# Side-chain requirements of a nanobody against an S26 peptidase domain

The surface covered by the nanobody was formed largely by loops of the target, a peptidase S26 domain-containing protein from an Actinomycetes bacterium. It presented prolines, valines and aromatic rings, together with a glutamine and several exposed backbone groups. All structures and effects on binding described here were predicted by computation, and none was measured.

Target sequence: MLVRALAVLLRPVVRRIEVVGVSMIPTYRPGEYVWAVRRWRPLRASVVVIVPLPEDRSREIMKRVETVTDQGVWLVGDNAQASTDSRSFGVVPIGAIRWLAYPQRLAIPNPA

Starting nanobody sequence: EVQLVESGGGLVQAGGSLRLSCVASGIDLGMSHQAWYRQPPGNERDWVATIVGSSTRYADSVKGRFTVSRDNAKNTLYLQMNSLEPEDTATYYCWDWDRWIWGQGTLVTVSS

The two are predicted to dock like this:
Amino acid sequence: MLVRALAVLLRPVVRRIEVVGVSMIPTYRPGEYVWAVRRWRPLRASVVVIVPLPEDRSREIMKRVETVTDQGVWLVGDNAQASTDSRSFGVVPIGAIRWLAYPQRLAIPNPA
Amino acid sequence: EVQLVESGGGLVQAGGSLRLSCVASGIDLGMSHQAWYRQPPGNERDWVATIVGSSTRYADSVKGRFTVSRDNAKNTLYLQMNSLEPEDTATYYCWDWDRWIWGQGTLVTVSS
Repeated sequence: MLVRALAVLLRPVVRRIEVVGVSMIPTYRPGEYVWAVRRWRPLRASVVVIVPLPEDRSREIMKRVETVTDQGVWLVGDNAQASTDSRSFGVVPIGAIRWLAYPQRLAIPNPA
Repeated sequence: EVQLVESGGGLVQAGGSLRLSCVASGIDLGMSHQAWYRQPPGNERDWVATIVGSSTRYADSVKGRFTVSRDNAKNTLYLQMNSLEPEDTATYYCWDWDRWIWGQGTLVTVSS
């Protein structure tokens, strides 16, 4: 019982997820795995986050914070041409962003 | 029971106006995070407008034409839609970020 209770308390802290889709290319590629770590710090620009979709809470997306305002967070994919992000679903409240992606990587400039 | 109920949709000619209402029951909208989305026929649900406290933000396609507001005394979210275009034809949904709930939607049809 104690071990099980401790495991329940620790489950929402860290989990392994597979990157799906192309919205974070070239920074993160489909098929690689990242850690989703419970958010432990204030959000700021360039941080990569994992957030559930309003249409389907079981589906999560990985996006980069572009801006943080009093209205919440504007999220973008690093692959702008193939990203469904805040341009489609709008501002996301800070309280809805409970997960950070690790490793955090800087956006790789796309060669023009 | 927690519910959002949209109303005010209908058939309107291009250039016309409609005001949508979203009445909340079982929750208090307060000064928190609500939004309007729309789903055009055969398409995915797109963000329209967000209200957080007294701050508002709009999708580019509706800026200057649509206004979101909230009346806390009536526990109601509004979307004033002016200068309507056929491309605004959609089912409009209200969304509450705190409770993670959708309304049932109200259909707006804009004829040319």

Residues are numbered sequentially along each chain, without an antibody numbering scheme. In the starting model, the binder's framework residues Y37 and W47 lay against target F89 and formed hydrogen bonds with the nearby backbone. Binder H33 in CDR1 touched target P93, while CDR2 met target Q71, W74 and V91. The CDR3 tryptophans W95, W97 and W100, with framework W102, gathered around target P54.

Each mutant was made from, and compared with, the best design so far, termed the reference. Mutations always refer to the binder.

## 1. R57K

The R57K mutant ranked about level with the starting design, which remained the reference. Lysine at this CDR2 position lay against target W74 and V91 as arginine had, consistent with their similarly long, positively charged side chains. A hydrogen bond from the binder's T56 backbone to target Q71 disappeared at no evident cost.

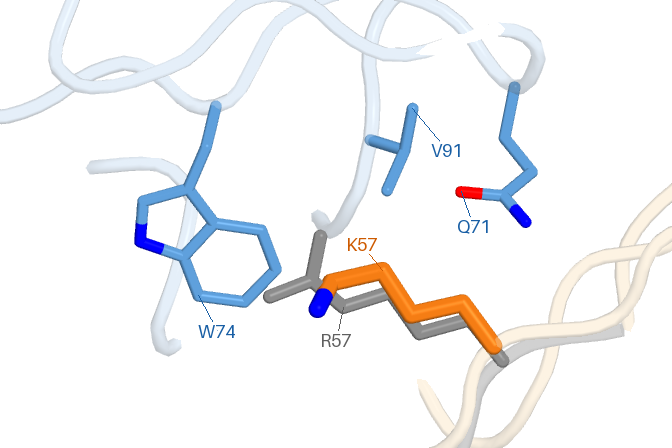
R57K is shown with the old side chain in gray, the new one in orange, and target Q71, W74 and V91 in blue. These views use one predicted model apiece and draw its polar contacts as dashes; the text counts only contacts that most of the models share.

## 2. S55K

S55K was predicted to bind worse and was discarded. The CDR2 serine had rested against target Q71, whereas the mutant could not be placed on the target with confidence. A long, charged side chain may have been harder to accommodate there.

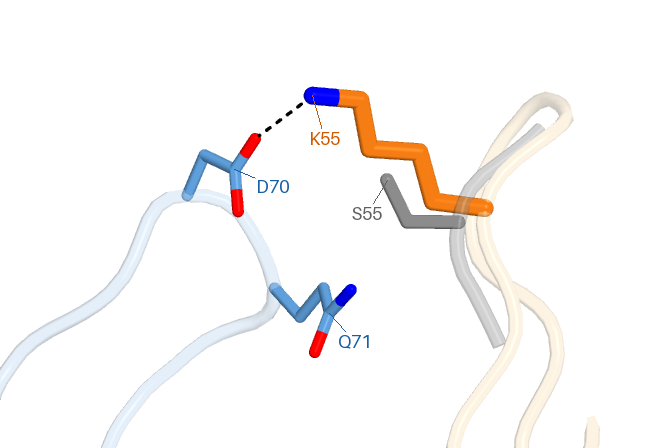
S55K is shown beside target D70 and Q71.

## 3. W95S

With W95S in CDR3, the design ranked lower. The tryptophan had contacted target P54, and no reliable binding geometry emerged with serine. Aromatic faces pair well with proline rings, and a small polar residue probably could not replace that surface.

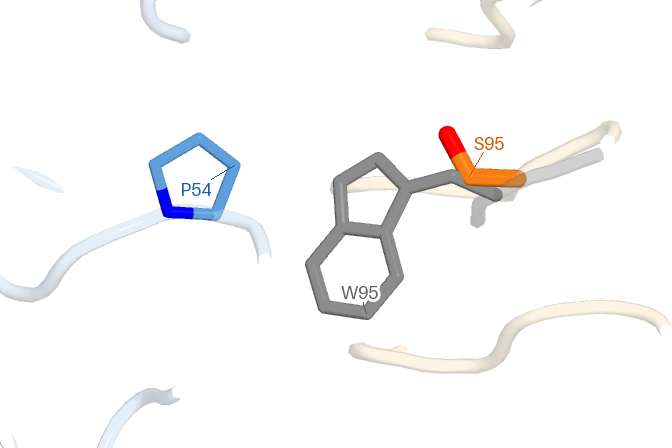
W95S is shown with target P54.

## 4. T50L, S55T and R57K

Combining T50L, S55T and R57K in CDR2 gave worse predicted binding. Binder T50 had only grazed target V91, S55 had met target Q71, and binder R57 had lain on target W74 and V91. The mutant's contacts were uncertain. Since R57K alone had been neutral, added bulk at 50 or 55 was a plausible but unproven cause.

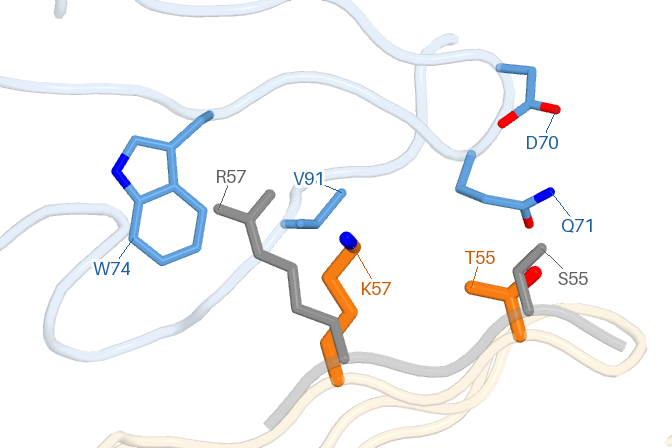
R57K and S55T appear with target D70, Q71, W74 and V91.

## 5. H33A, W95S and W97L

The mutant carrying H33A, W95S and W97L ranked below the reference. It lost the rings that had covered target P54, V92, P93 and A96, and it yielded no dependable complex. W95S had been unfavorable alone, so the effects of the other two mutations could not be established.

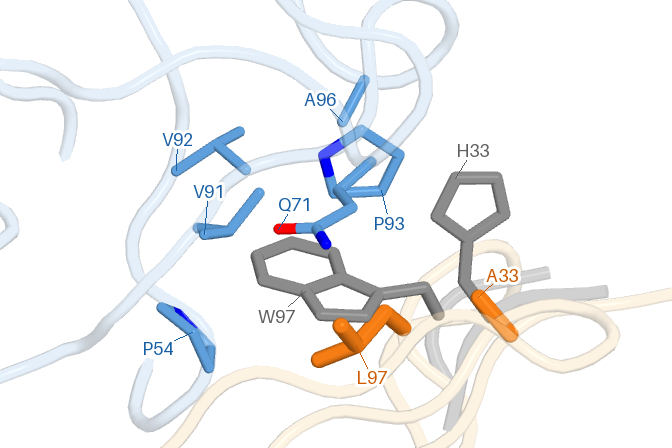
W97L and H33A are overlaid on the earlier design's pose, near target P54, V92, P93 and A96.

## 6. R99G

R99G lowered the ranking. This CDR3 arginine had made no persistent contact with the target, so contacts did not explain the result or the mutant's uncertain placement. Glycine may have loosened the loop carrying binder W97 and W100.

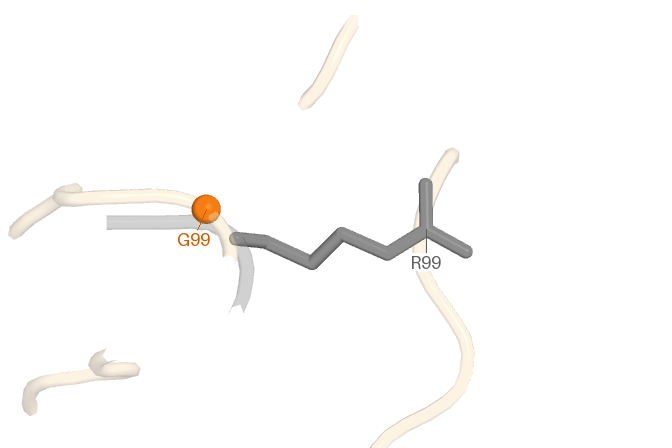
R99G is shown with no target residue close enough to be drawn.

## 7. R57F

R57F was predicted to bind better and became the reference. Phenylalanine kept the contact with target V91 but gave up target W74. Elsewhere, binder W47 reached target V91 and binder V52 reached target P93, while the binder lost its T56 hydrogen bond to target Q71 and its W97 contact with target P54. An uncharged ring may have suited the hydrophobic valine better than either arginine or lysine did.

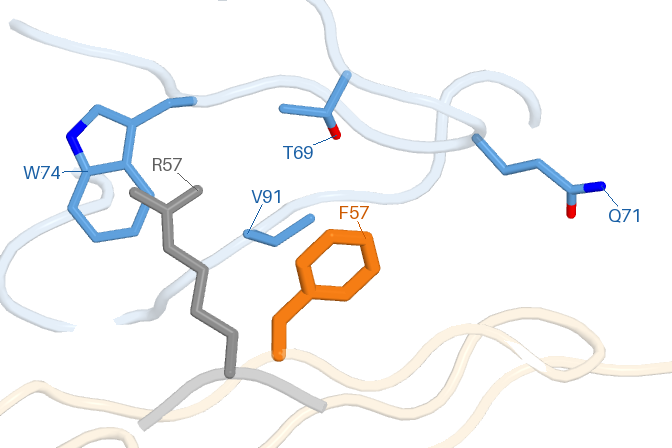
R57F is shown among target T69, Q71, W74 and V91.

## 8. T50S, S55N and W100Y

Together, T50S, S55N and W100Y ranked far lower. The two CDR2 residues had made only marginal contacts, but binder W100 had spanned target P52, L53, P54 and R57. Tyrosine might have covered that patch less fully, although the joint changes and the lack of a trustworthy pose left the cause open.

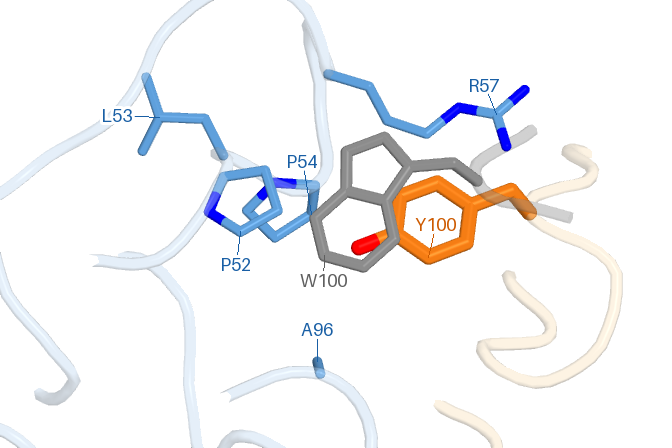
W100Y appears with target P52, L53, P54, R57 and A96.

## 9. H33F

Predicted binding was far worse with H33F, and the reference was unchanged. The CDR1 histidine had rested on target P93, and the mutant found no well-defined position. Phenylalanine ordinarily suits a proline surface, so the larger ring may have lacked room among its neighbors in this design.

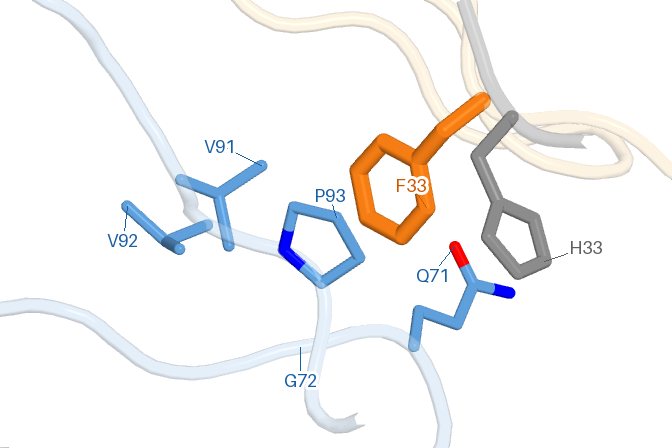
H33F is shown near target Q71, G72, V91, V92 and P93.

## 10. H33F and W95F

Pairing H33F with W95F ranked far higher, and both were carried forward. Binder F33 covered target V91, V92 and P93, where histidine had reached only P93, and F95 preserved the contact with target P54. In addition, binder W97 regained target P54, W100 formed a hydrogen bond to that proline's backbone, and W102 reached target E55.

This mutant differed from the preceding one only by W95F, so a smaller ring at 95 plausibly made room for F33. W95F was not tried alone, leaving unknown how much of the gain required both.

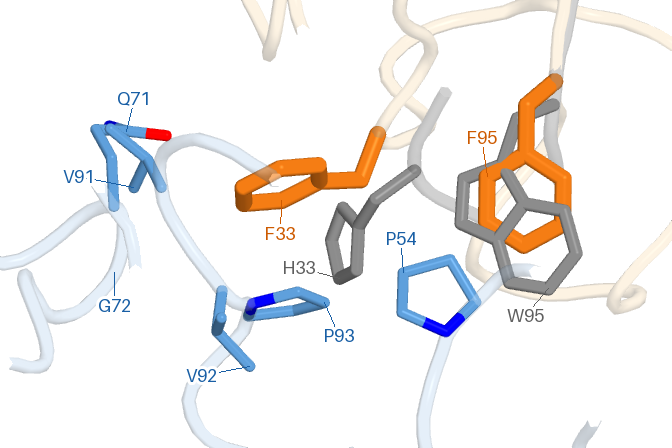
H33F and W95F are shown with target residues including P54, V91, V92 and P93.

## 11. V52T and F95L

V52T with F95L was predicted to bind far worse. Threonine in CDR2 touched target Q71 as valine had, but leucine in CDR3 scarcely reached target P54. The contacts pointed to the loss of aromatic packing at 95, though neither mutation was isolated.

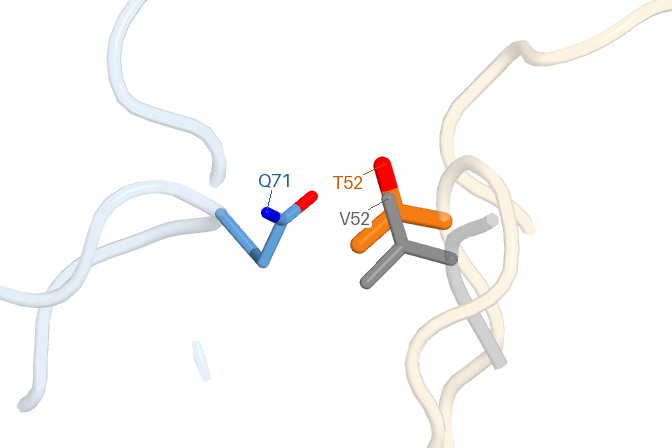
V52T is shown beside target Q71.

## 12. D28T, V52N and S55G

D28T, V52N and S55G left the ranking essentially unchanged and were not retained. Binder N52 exchanged valine's packing against target Q71 for a hydrogen bond to its backbone. Position 28 in CDR1 still had no stable contact, and position 55 still only brushed target Q71. The mutations may have been individually neutral or may have offset each other.

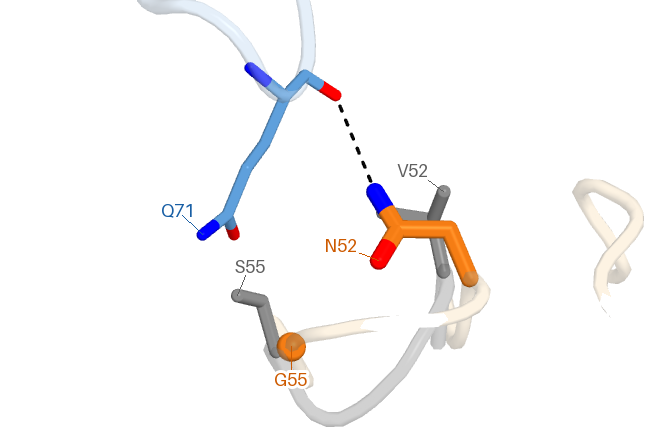
V52N and S55G appear with target Q71.

## 13. M31D, F95W and R99N

The combination of M31D, F95W and R99N ranked far below the reference. Of the replaced residues, only F95 had consistently touched the target, at P54, and the new interface could not be modelled reliably. Restoring tryptophan recreated the F33 and W95 pairing of mutant 9, in keeping with the proposed crowding, although the other mutations could also have contributed.

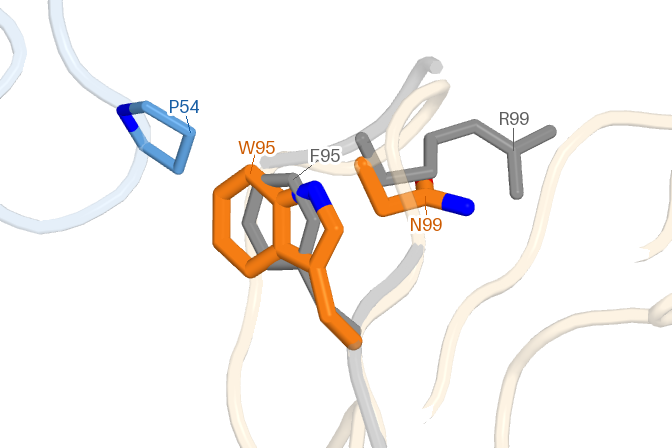
F95W and R99N are shown with target P54.

## 14. S55N, F57V and F95I

Introducing S55N, F57V and F95I made predicted binding far worse. Binder F57 had lain against target Q71 and V91, and F95 against target P54, while S55 had been peripheral. No convincing pose remained. The smaller, branched side chains were perhaps poor substitutes for flat rings, but their separate effects were unresolved.

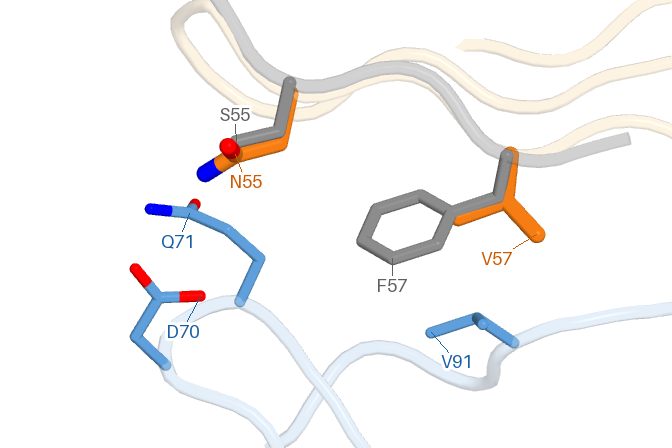
F57V and S55N appear near target D70, Q71 and V91.

## 15. Q34L, V52N and S54D

The mutant with Q34L, V52N and S54D ranked higher and became the reference. Where valine had simply leaned on target Q71, binder N52 formed hydrogen bonds with both its backbone and its side chain, as an amide able to donate and accept can do. Binder positions 34 in CDR1 and 54 in CDR2 had no lasting target contact before or after. Because V52N had brought no net gain in mutant 12, indirect effects of its companions here, or the retention of S55, may have mattered.

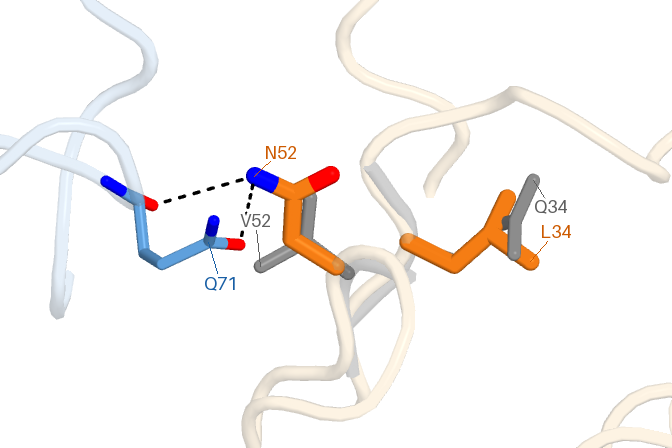
V52N and Q34L are shown with target Q71.

## 16. F57I and W97L

A far lower ranking followed from F57I and W97L. Binder W97 had bridged target P54 and the patch formed by V92, P93 and A96, while F57 had covered target Q71 and V91. The mutant's placement was uncertain. Both replacements were hydrophobic, suggesting that ring size or shape mattered at one or both sites.

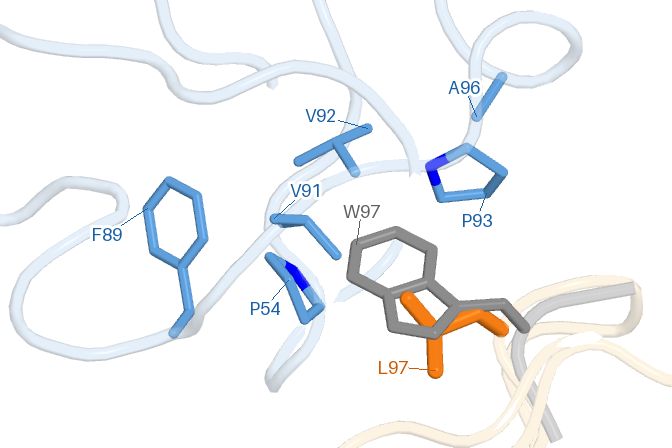
W97L is shown among target P54, F89, V91, V92, P93 and A96.

## 17. N52L and W97R

The N52L and W97R mutant was predicted to bind far worse. Leucine could not reproduce asparagine's side-chain hydrogen bonds to target Q71, and arginine brought a charge where tryptophan had met nonpolar target P54, V92, P93 and A96. Either change could have been responsible, and no credible pose was available to distinguish them.

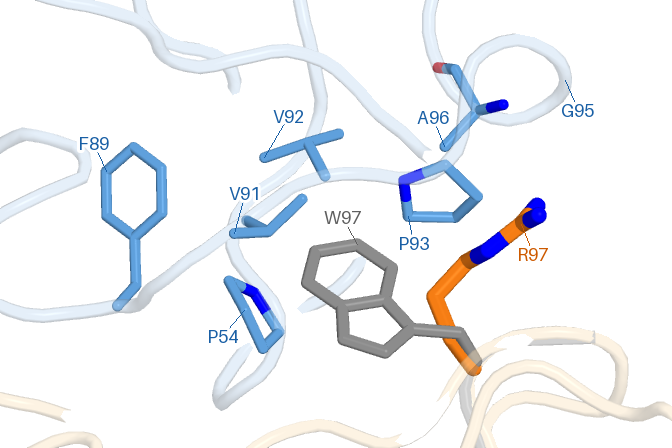
W97R is overlaid on the earlier design's pose, near target P54, V92, P93 and A96.

## 18. F57P and W97Y

With F57P and W97Y, the design ranked far lower and was set aside. Proline kept target V91 but lost Q71, and tyrosine kept target P54, P93 and A96 but lost V92. Binder F33 also parted from target V92, and N52 lost its bond to the target Q71 backbone. The smaller ring at 97, distortion of CDR2 by proline, or both may have loosened the fit.

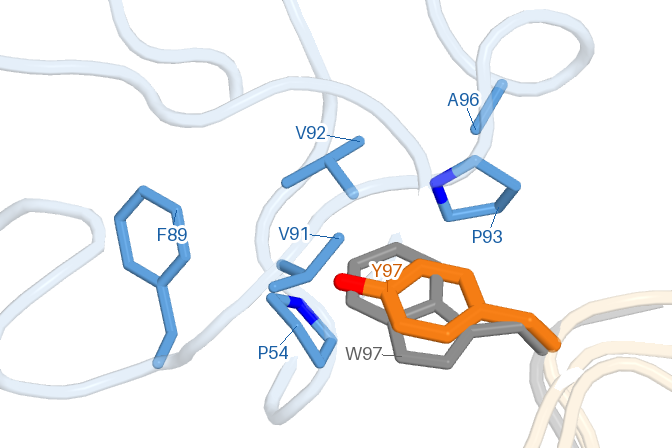
W97Y appears with target P54, F89, V91, V92, P93 and A96.

## The final design and the target's preferences

The best design overall was mutant 15, which carried H33F, Q34L, V52N, S54D, R57F and W95F. It ranked far higher than the starting nanobody, and its interface was predicted with confidence.

Final sequence: EVQLVESGGGLVQAGGSLRLSCVASGIDLGMSFLAWYRQPPGNERDWVATINGDSTFYADSVKGRFTVSRDNAKNTLYLQMNSLEPEDTATYYCFDWDRWIWGQGTLVTVSS

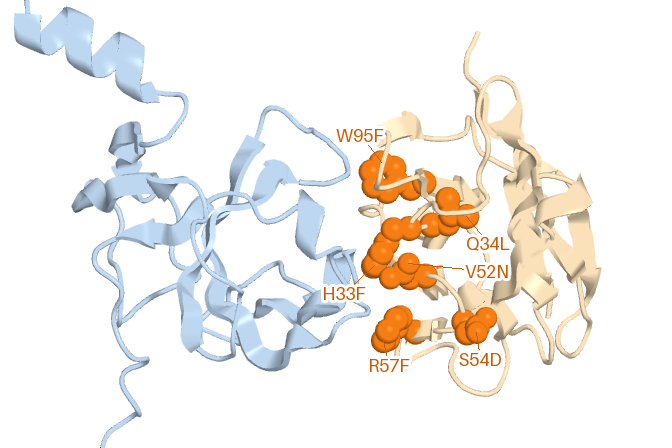
The final complex is shown with the target in pale blue, the binder in pale orange and the side chains that differ from the start as orange spheres.

The predictions favored aromatic coverage of the target's prolines and valines. Binder F33 and F57 lay along the target's V91 to P93 loop, binder F95, W100 and W102 surrounded target P54, and W97 joined the two patches. Ring sizes appeared interdependent, since F33 was favored only with phenylalanine at 95. Framework Y37 and W47 held the region around target F89, although they, like W102, were never varied. Beside target Q71, the best model used compact hydrogen-bonding side chains, binder N52 and S55.

The predictions disfavored lysine at 55, serine at 95, glycine at 99 and the pairing of F33 with W95. They also disfavored aliphatic residues at 57 or 95 and replacements of W97 or W100, though that evidence came only from mutants with several changes.